# Side-chain substitutions in a minibinder for a cytochrome c-552/4 domain protein

The target is a cytochrome c-552/4 domain-containing protein from an Ignavibacteria bacterium, with the sequence: MKIQFSMLLVLLLMLSFSTNSFAGPSFTGVKTCGACHKGAKGKNIFEKWQSTSHAKAFETLKSQKSKDIAAKMKISDPTTSDKCLNCHVTNSAKKDEGVSCESCHGAGSDYKAMNVMKDHNLAKQKGLILGKGDASLCKKCHNPNSPTYKPFDYNKKWNMVKHS

The starting design is an 82-residue minibinder: MKKSKREQILELLEELYEEYGEDSPKFKEFLEDNYDVVAFVDNDEDAENAVSFFASDFFENDGDEDDKELVRYFLSLAEKFQ

Co-folded model of the target and the binder:
Amino acid sequence: MKIQFSMLLVLLLMLSFSTNSFAGPSFTGVKTCGACHKGAKGKNIFEKWQSTSHAKAFETLKSQKSKDIAAKMKISDPTTSDKCLNCHVTNSAKKDEGVSCESCHGAGSDYKAMNVMKDHNLAKQKGLILGKGDASLCKKCHNPNSPTYKPFDYNKKWNMVKHS
Amino acid sequence: MKKSKREQILELLEELYEEYGEDSPKFKEFLEDNYDVVAFVDNDEDAENAVSFFASDFFENDGDEDDKELVRYFLSLAEKFQ
Repeated sequence: MKIQFSMLLVLLLMLSFSTNSFAGPSFTGVKTCGACHKGAKGKNIFEKWQSTSHAKAFETLKSQKSKDIAAKMKISDPTTSDKCLNCHVTNSAKKDEGVSCESCHGAGSDYKAMNVMKDHNLAKQKGLILGKGDASLCKKCHNPNSPTYKPFDYNKKWNMVKHS
Repeated sequence: MKKSKREQILELLEELYEEYGEDSPKFKEFLEDNYDVVAFVDNDEDAENAVSFFASDFFENDGDEDDKELVRYFLSLAEKFQ
């Protein structure tokens, strides 16, 4: 009787701890996206992103201008401050990527598979954000809290970053 | 010492390029495009996704049946990698 009750209690506790399946998607990095979206067969989507200032956003923090801005904000190193990284880096595990695909499209671990990505409705159910026509994605960073903020013209900025 | 599936795919792409690259311009291009992307990615899953993407595109858009048979031959060899 005691052993049977104890085994039931342990089983119930294990079931409680195994419900962590509700964790959201995680970042995969730009190389995962480039498996299909790089080169002519990928419609040069990776290359178009790579040419933007978003791809260089972390490197921008290494510039003298960024160091001067950081000094005025009393930040000793902009490359390690969350105040700078929150907008200059998408994936904290891969800072070199700057502002990458997953900032706009959402974290890709659940939609990166080819069979999911070929079905845009399924991909959206798995967390893909297409983002066209939605300035609110841009304004998460392009807002007056940015130390270099200038008034944001969505149509002009969209034409600078769109890749389709 | 164990070669990853990605590394085995790269070696297979090189071998088939040397053996068949002069026989078919379309297959040569397929091998070059795959090599560039498989070398670019960091892991086996991304390498497999790249191979699947290029093969699917090739069957839908490229080559005659002889070229497609070469791509099927590549896939049959690559499927055996761990």

The site combines a helical stretch of the target around A35 and C36 with nearby F46 and M114, bordered by the lysines K31, K38, K41, K112 and K118. The binder meets it with helices 2 and 3 and adjoining loops. All structures and binding effects here are a model's plausible estimates, and none has been measured. Each candidate is compared with the parent sequence, the best design up to that point.

## Helix 2 and the surface around A35

The first candidate, V37M, leaves computed binding about where it was. The binder's valine rests against target A35, and methionine also reaches K38. The extra reach brings no evident benefit, so valine stays.

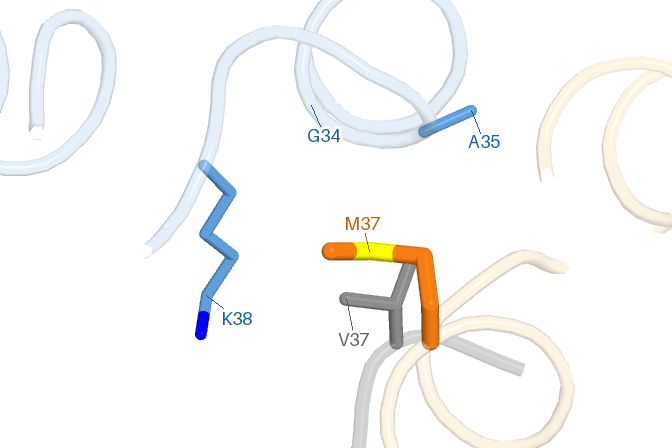
V37M beside target G34, A35 and K38, with the old side chain gray, the new one orange and target residues blue. The close-ups each come from a single predicted structure, whose polar contacts are dashed; some don't hold up in repeat predictions, and the text doesn't count them.

E32R with S52D is predicted to weaken binding greatly. In the parent sequence, E32 on helix 2 has no lasting target contact, and S52 on helix 3 only grazes target M114. The candidate cannot be docked with confidence. A carboxylate may sit poorly beside the nonpolar methionine, but either substitution could be responsible.

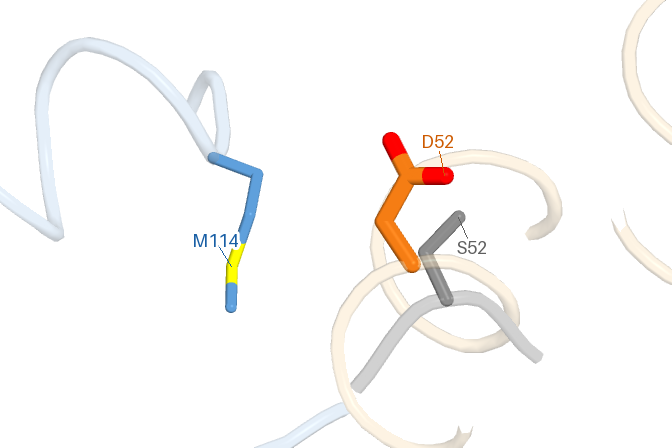
S52D near target M114.

With F40Y, computed binding goes down. The binder's F40 lies against target K31, G34, K38 and F46, whereas the tyrosine version has no reliable placement. The added hydroxyl may lack room or a hydrogen-bond partner here.

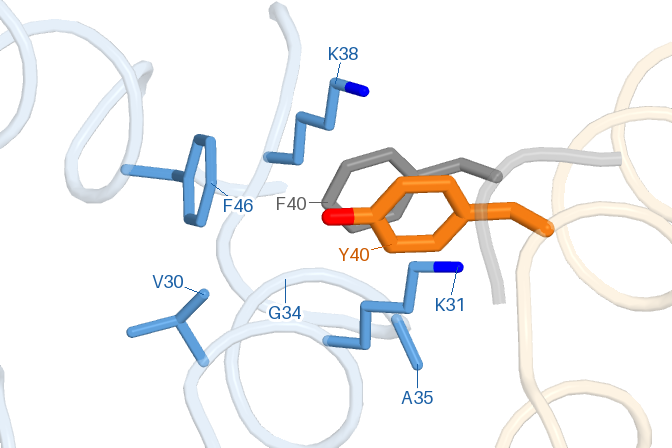
F40Y among target V30, K31, G34, A35, K38 and F46.

V37I makes the modelled interaction stronger. Isoleucine keeps valine's contact with target A35 and adds K38. Methionine reaches the same residues without a gain, so the advantage may lie in isoleucine's stiffer, branched shape. This candidate becomes the parent sequence.

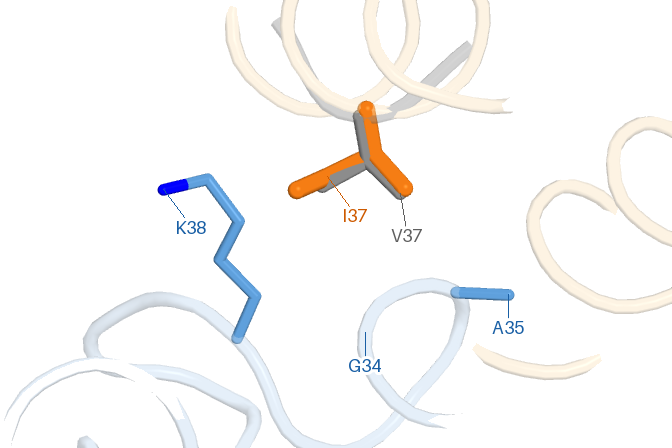
V37I beside target G34, A35 and K38.

Combining I37V and F40H sends computed binding sharply down. The parent's contacts around target A35, K38 and F46 give way to an uncertain binding mode. Returning to valine undoes the previous gain, and the smaller, more polar histidine ring probably replaces phenylalanine poorly.

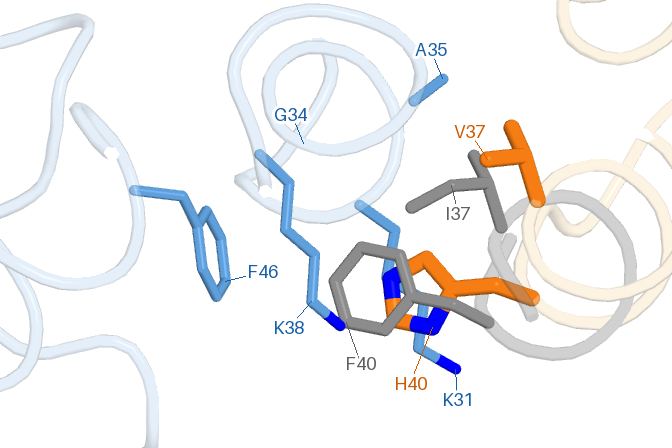
F40H and I37V with target K31, G34, A35, K38 and F46.

## Helix 3 and the flanking lysines

N49L together with S56E is predicted to strengthen binding greatly. Binder N49 only brushes target C36 and K112, while leucine makes light contact over a wider patch that includes T32, A35, A113 and M114. S56, at most a marginal neighbour of M114 and K118 in the parent sequence, becomes a glutamate that lies against M114 and forms a salt bridge with K118. Nonpolar coverage and charge pairing could both contribute, and both substitutions are carried forward.

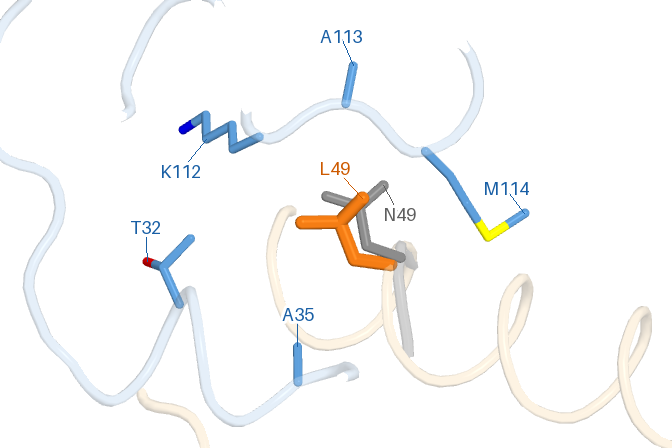
N49L near target T32, A35, K112, A113 and M114.

The modelled interaction gets much weaker with E45D and D57T. In the parent sequence, these helix 3 acids form salt bridges with target K112 and K41, respectively, but the candidate's position on the target is uncertain. Aspartate may be too short to reach K112, and threonine has no charge to offer K41.

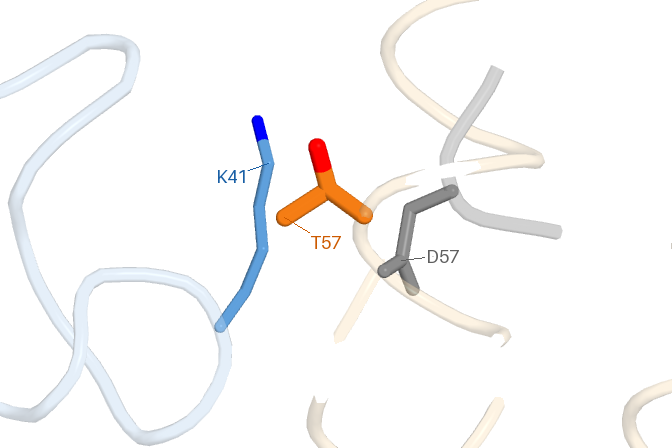
D57T beside target K41.

E79D has no appreciable effect on computed binding. Neither acid at this helix 4 position keeps contact with the target, and the parent sequence stands.

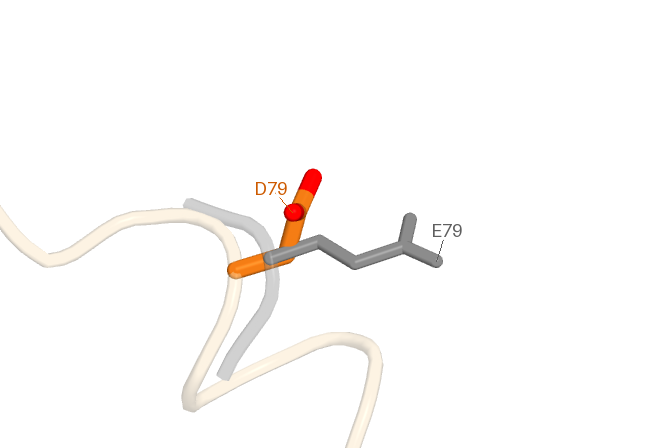
E79D, with no target residue close enough to draw.

## The aromatic contacts and the binder's periphery

Pairing F40I with D57E is predicted to weaken binding substantially. Isoleucine touches target K38 and makes a backbone hydrogen bond to K31, but loses phenylalanine's packing against G34 and F46. Glutamate only skims K41, without aspartate's salt bridge, and binder V41 comes away from A35. Preserving hydrophobicity and charge seems insufficient when the shapes change, although the two effects cannot be separated.

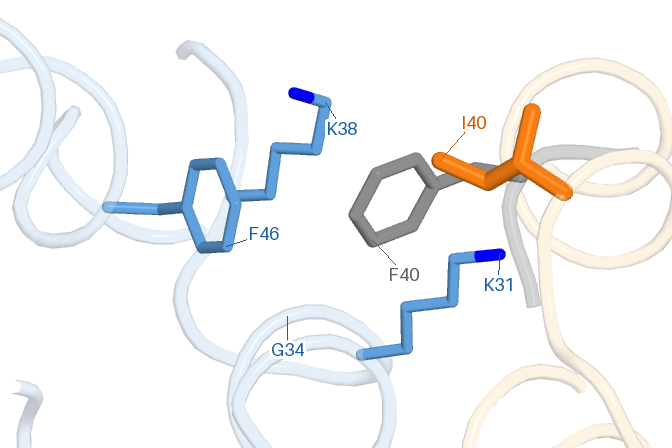
F40I with target K31, G34, K38 and F46.

Computed binding holds roughly steady with E22K, and the parent sequence is kept. This loop position has no stable target contact with either charge. Binder D42 loses its salt bridge to target K31 in this model, which suggests that the pairing is not essential.

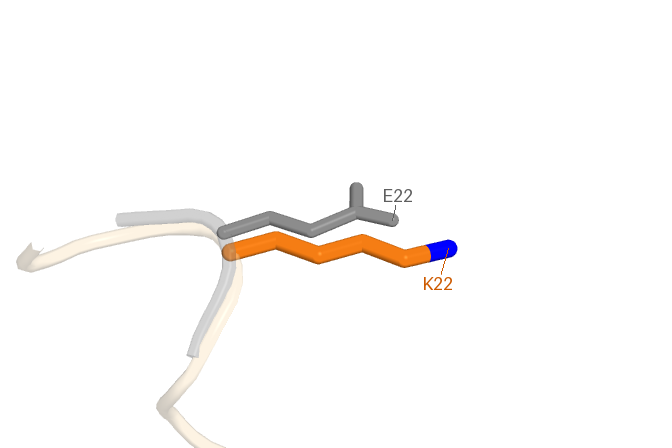
E22K, with no target residue in drawing range.

For F40Q with F53Y, computed binding goes far down. The parent's F53 lies against target C36, K41 and M114, while F40 covers the patch by G34 and F46. The model finds no dependable arrangement for the candidate. Both substitutions bring polar groups into these packed contacts, a plausible cost, though the effect of F53Y alone is unknown.

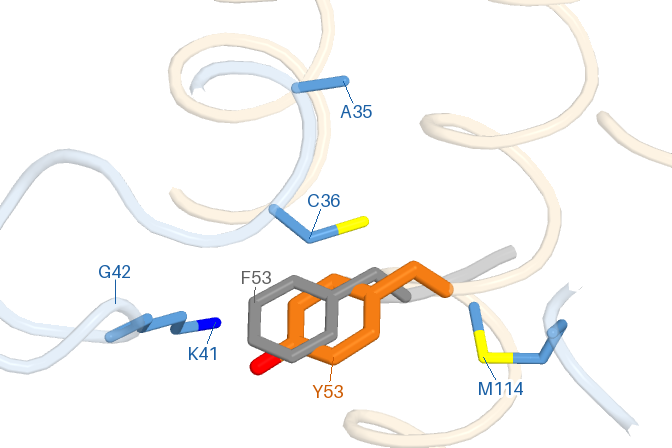
F53Y among target A35, C36, K41, G42 and M114.

Y20E with N34L is predicted to strengthen binding. Neither the loop position 20 nor the helix 2 position 34 has a persistent target contact before or after, so the contacts do not explain the gain. An effect on the binder's own fold or net charge is possible. Both substitutions enter the parent sequence.

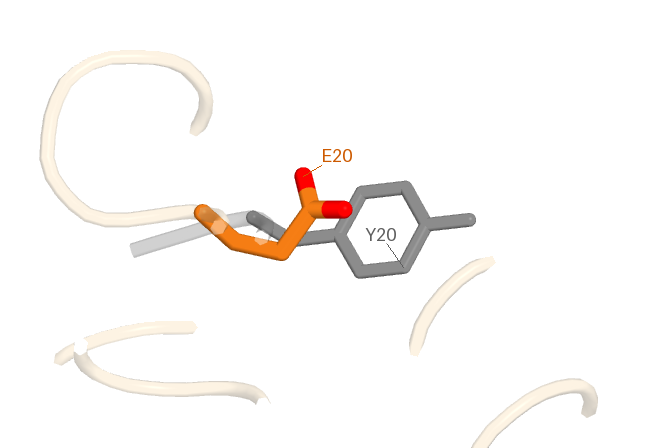
Y20E, with no target residue near enough to show.

## Helix 3 around M114 and A35

After E56D, the modelled interaction is essentially unchanged. Aspartate, like glutamate, lies against target M114 and pairs with K118, so either length of acid appears to serve. Glutamate is retained.

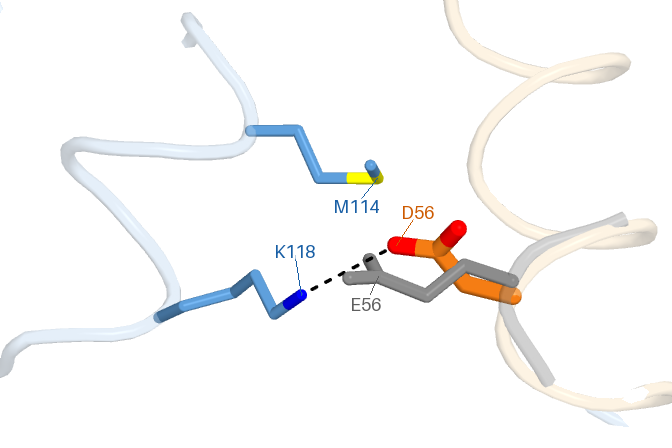
E56D beside target M114 and K118.

S52M likewise makes little difference to computed binding. The binder's serine now sits against target M114, and methionine does the same, while binder L49 loses its contact with A35. The larger side chain offers no net advantage and is not adopted.

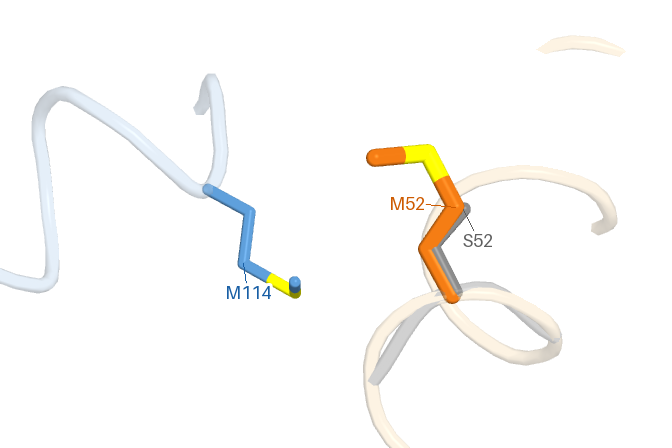
S52M next to target M114.

A50I makes the modelled interaction far weaker. The binder's alanine sits directly against target A35, and with isoleucine no trustworthy complex emerges. The helices probably approach too closely here to admit a bulky, branched side chain.

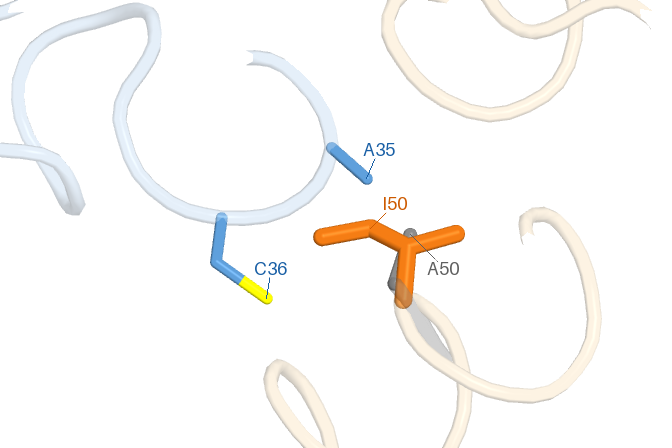
A50I facing target A35 and C36.

E32K with S52M leaves predicted binding about level, so the parent sequence remains. Binder position 32 stays clear of the target, and methionine takes over serine's contact with M114. Tolerance of a positive charge at 32 hints that S52D caused the earlier loss with E32R, although the parent sequences differ and lysine is not arginine.

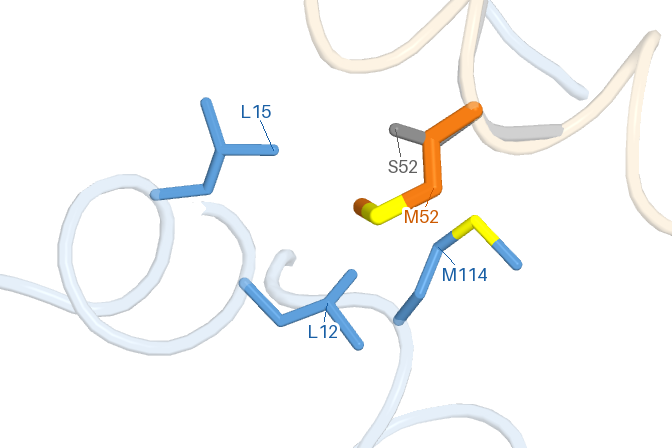
S52M with target L12, L15 and M114, the old binder laid onto the new pose.

E60Q produces no clear shift in computed binding. Neither the acid nor the amide at this helix 3 position holds a target contact, and the substitution is set aside.

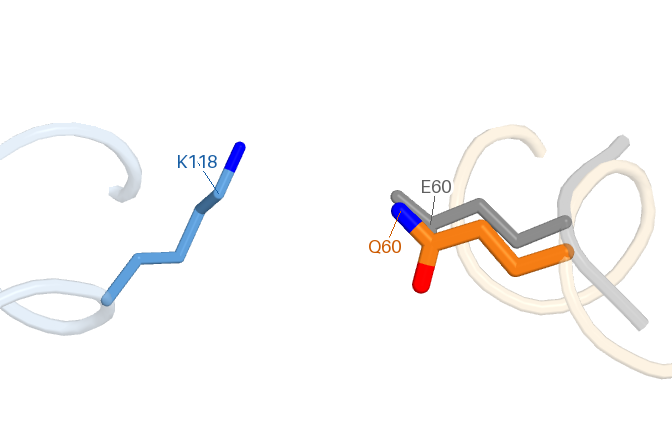
E60Q near target K118.

## The interface as a whole

The best design carries Y20E, N34L, V37I, N49L and S56E. Its interface is modelled with confidence, and it is predicted to bind far more strongly than the starting design. Its sequence is: MKKSKREQILELLEELYEEEGEDSPKFKEFLEDLYDIVAFVDNDEDAELAVSFFAEDFFENDGDEDDKELVRYFLSLAEKFQ

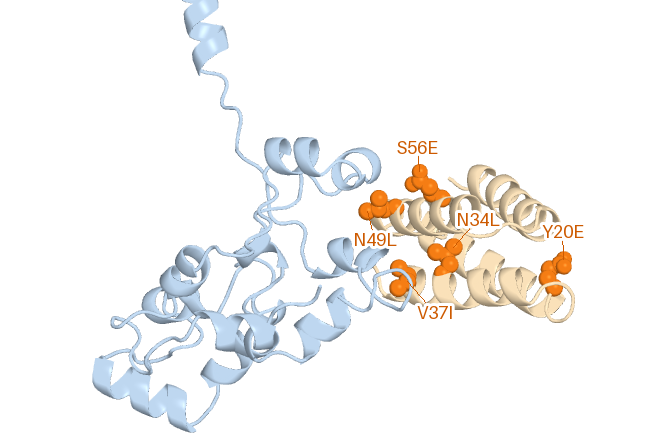
The final complex, with the target pale blue, the binder pale orange and side chains that differ from the start as orange spheres.

The predictions favor a closely fitted nonpolar centre. Phenylalanine suits binder position 40, against target G34 and F46, and every candidate replacing it has weaker computed binding. Isoleucine is preferred at 37 and a small alanine at 50, both beside target A35. L49 and F53 cover target C36 and M114, though neither is tested alone.

Around this centre, the predictions favor acids facing the target's lysines: E45 for K112, D57 for K41, and glutamate or aspartate at 56 for K118. The support for 45 and 57 comes only from paired substitutions. E20 and L34 are favored together for reasons the contacts do not reveal. The changes to avoid are bulk at 50, polar or smaller replacements at 40 and, less certainly, an acid at 52 or altered length or charge at 45 and 57.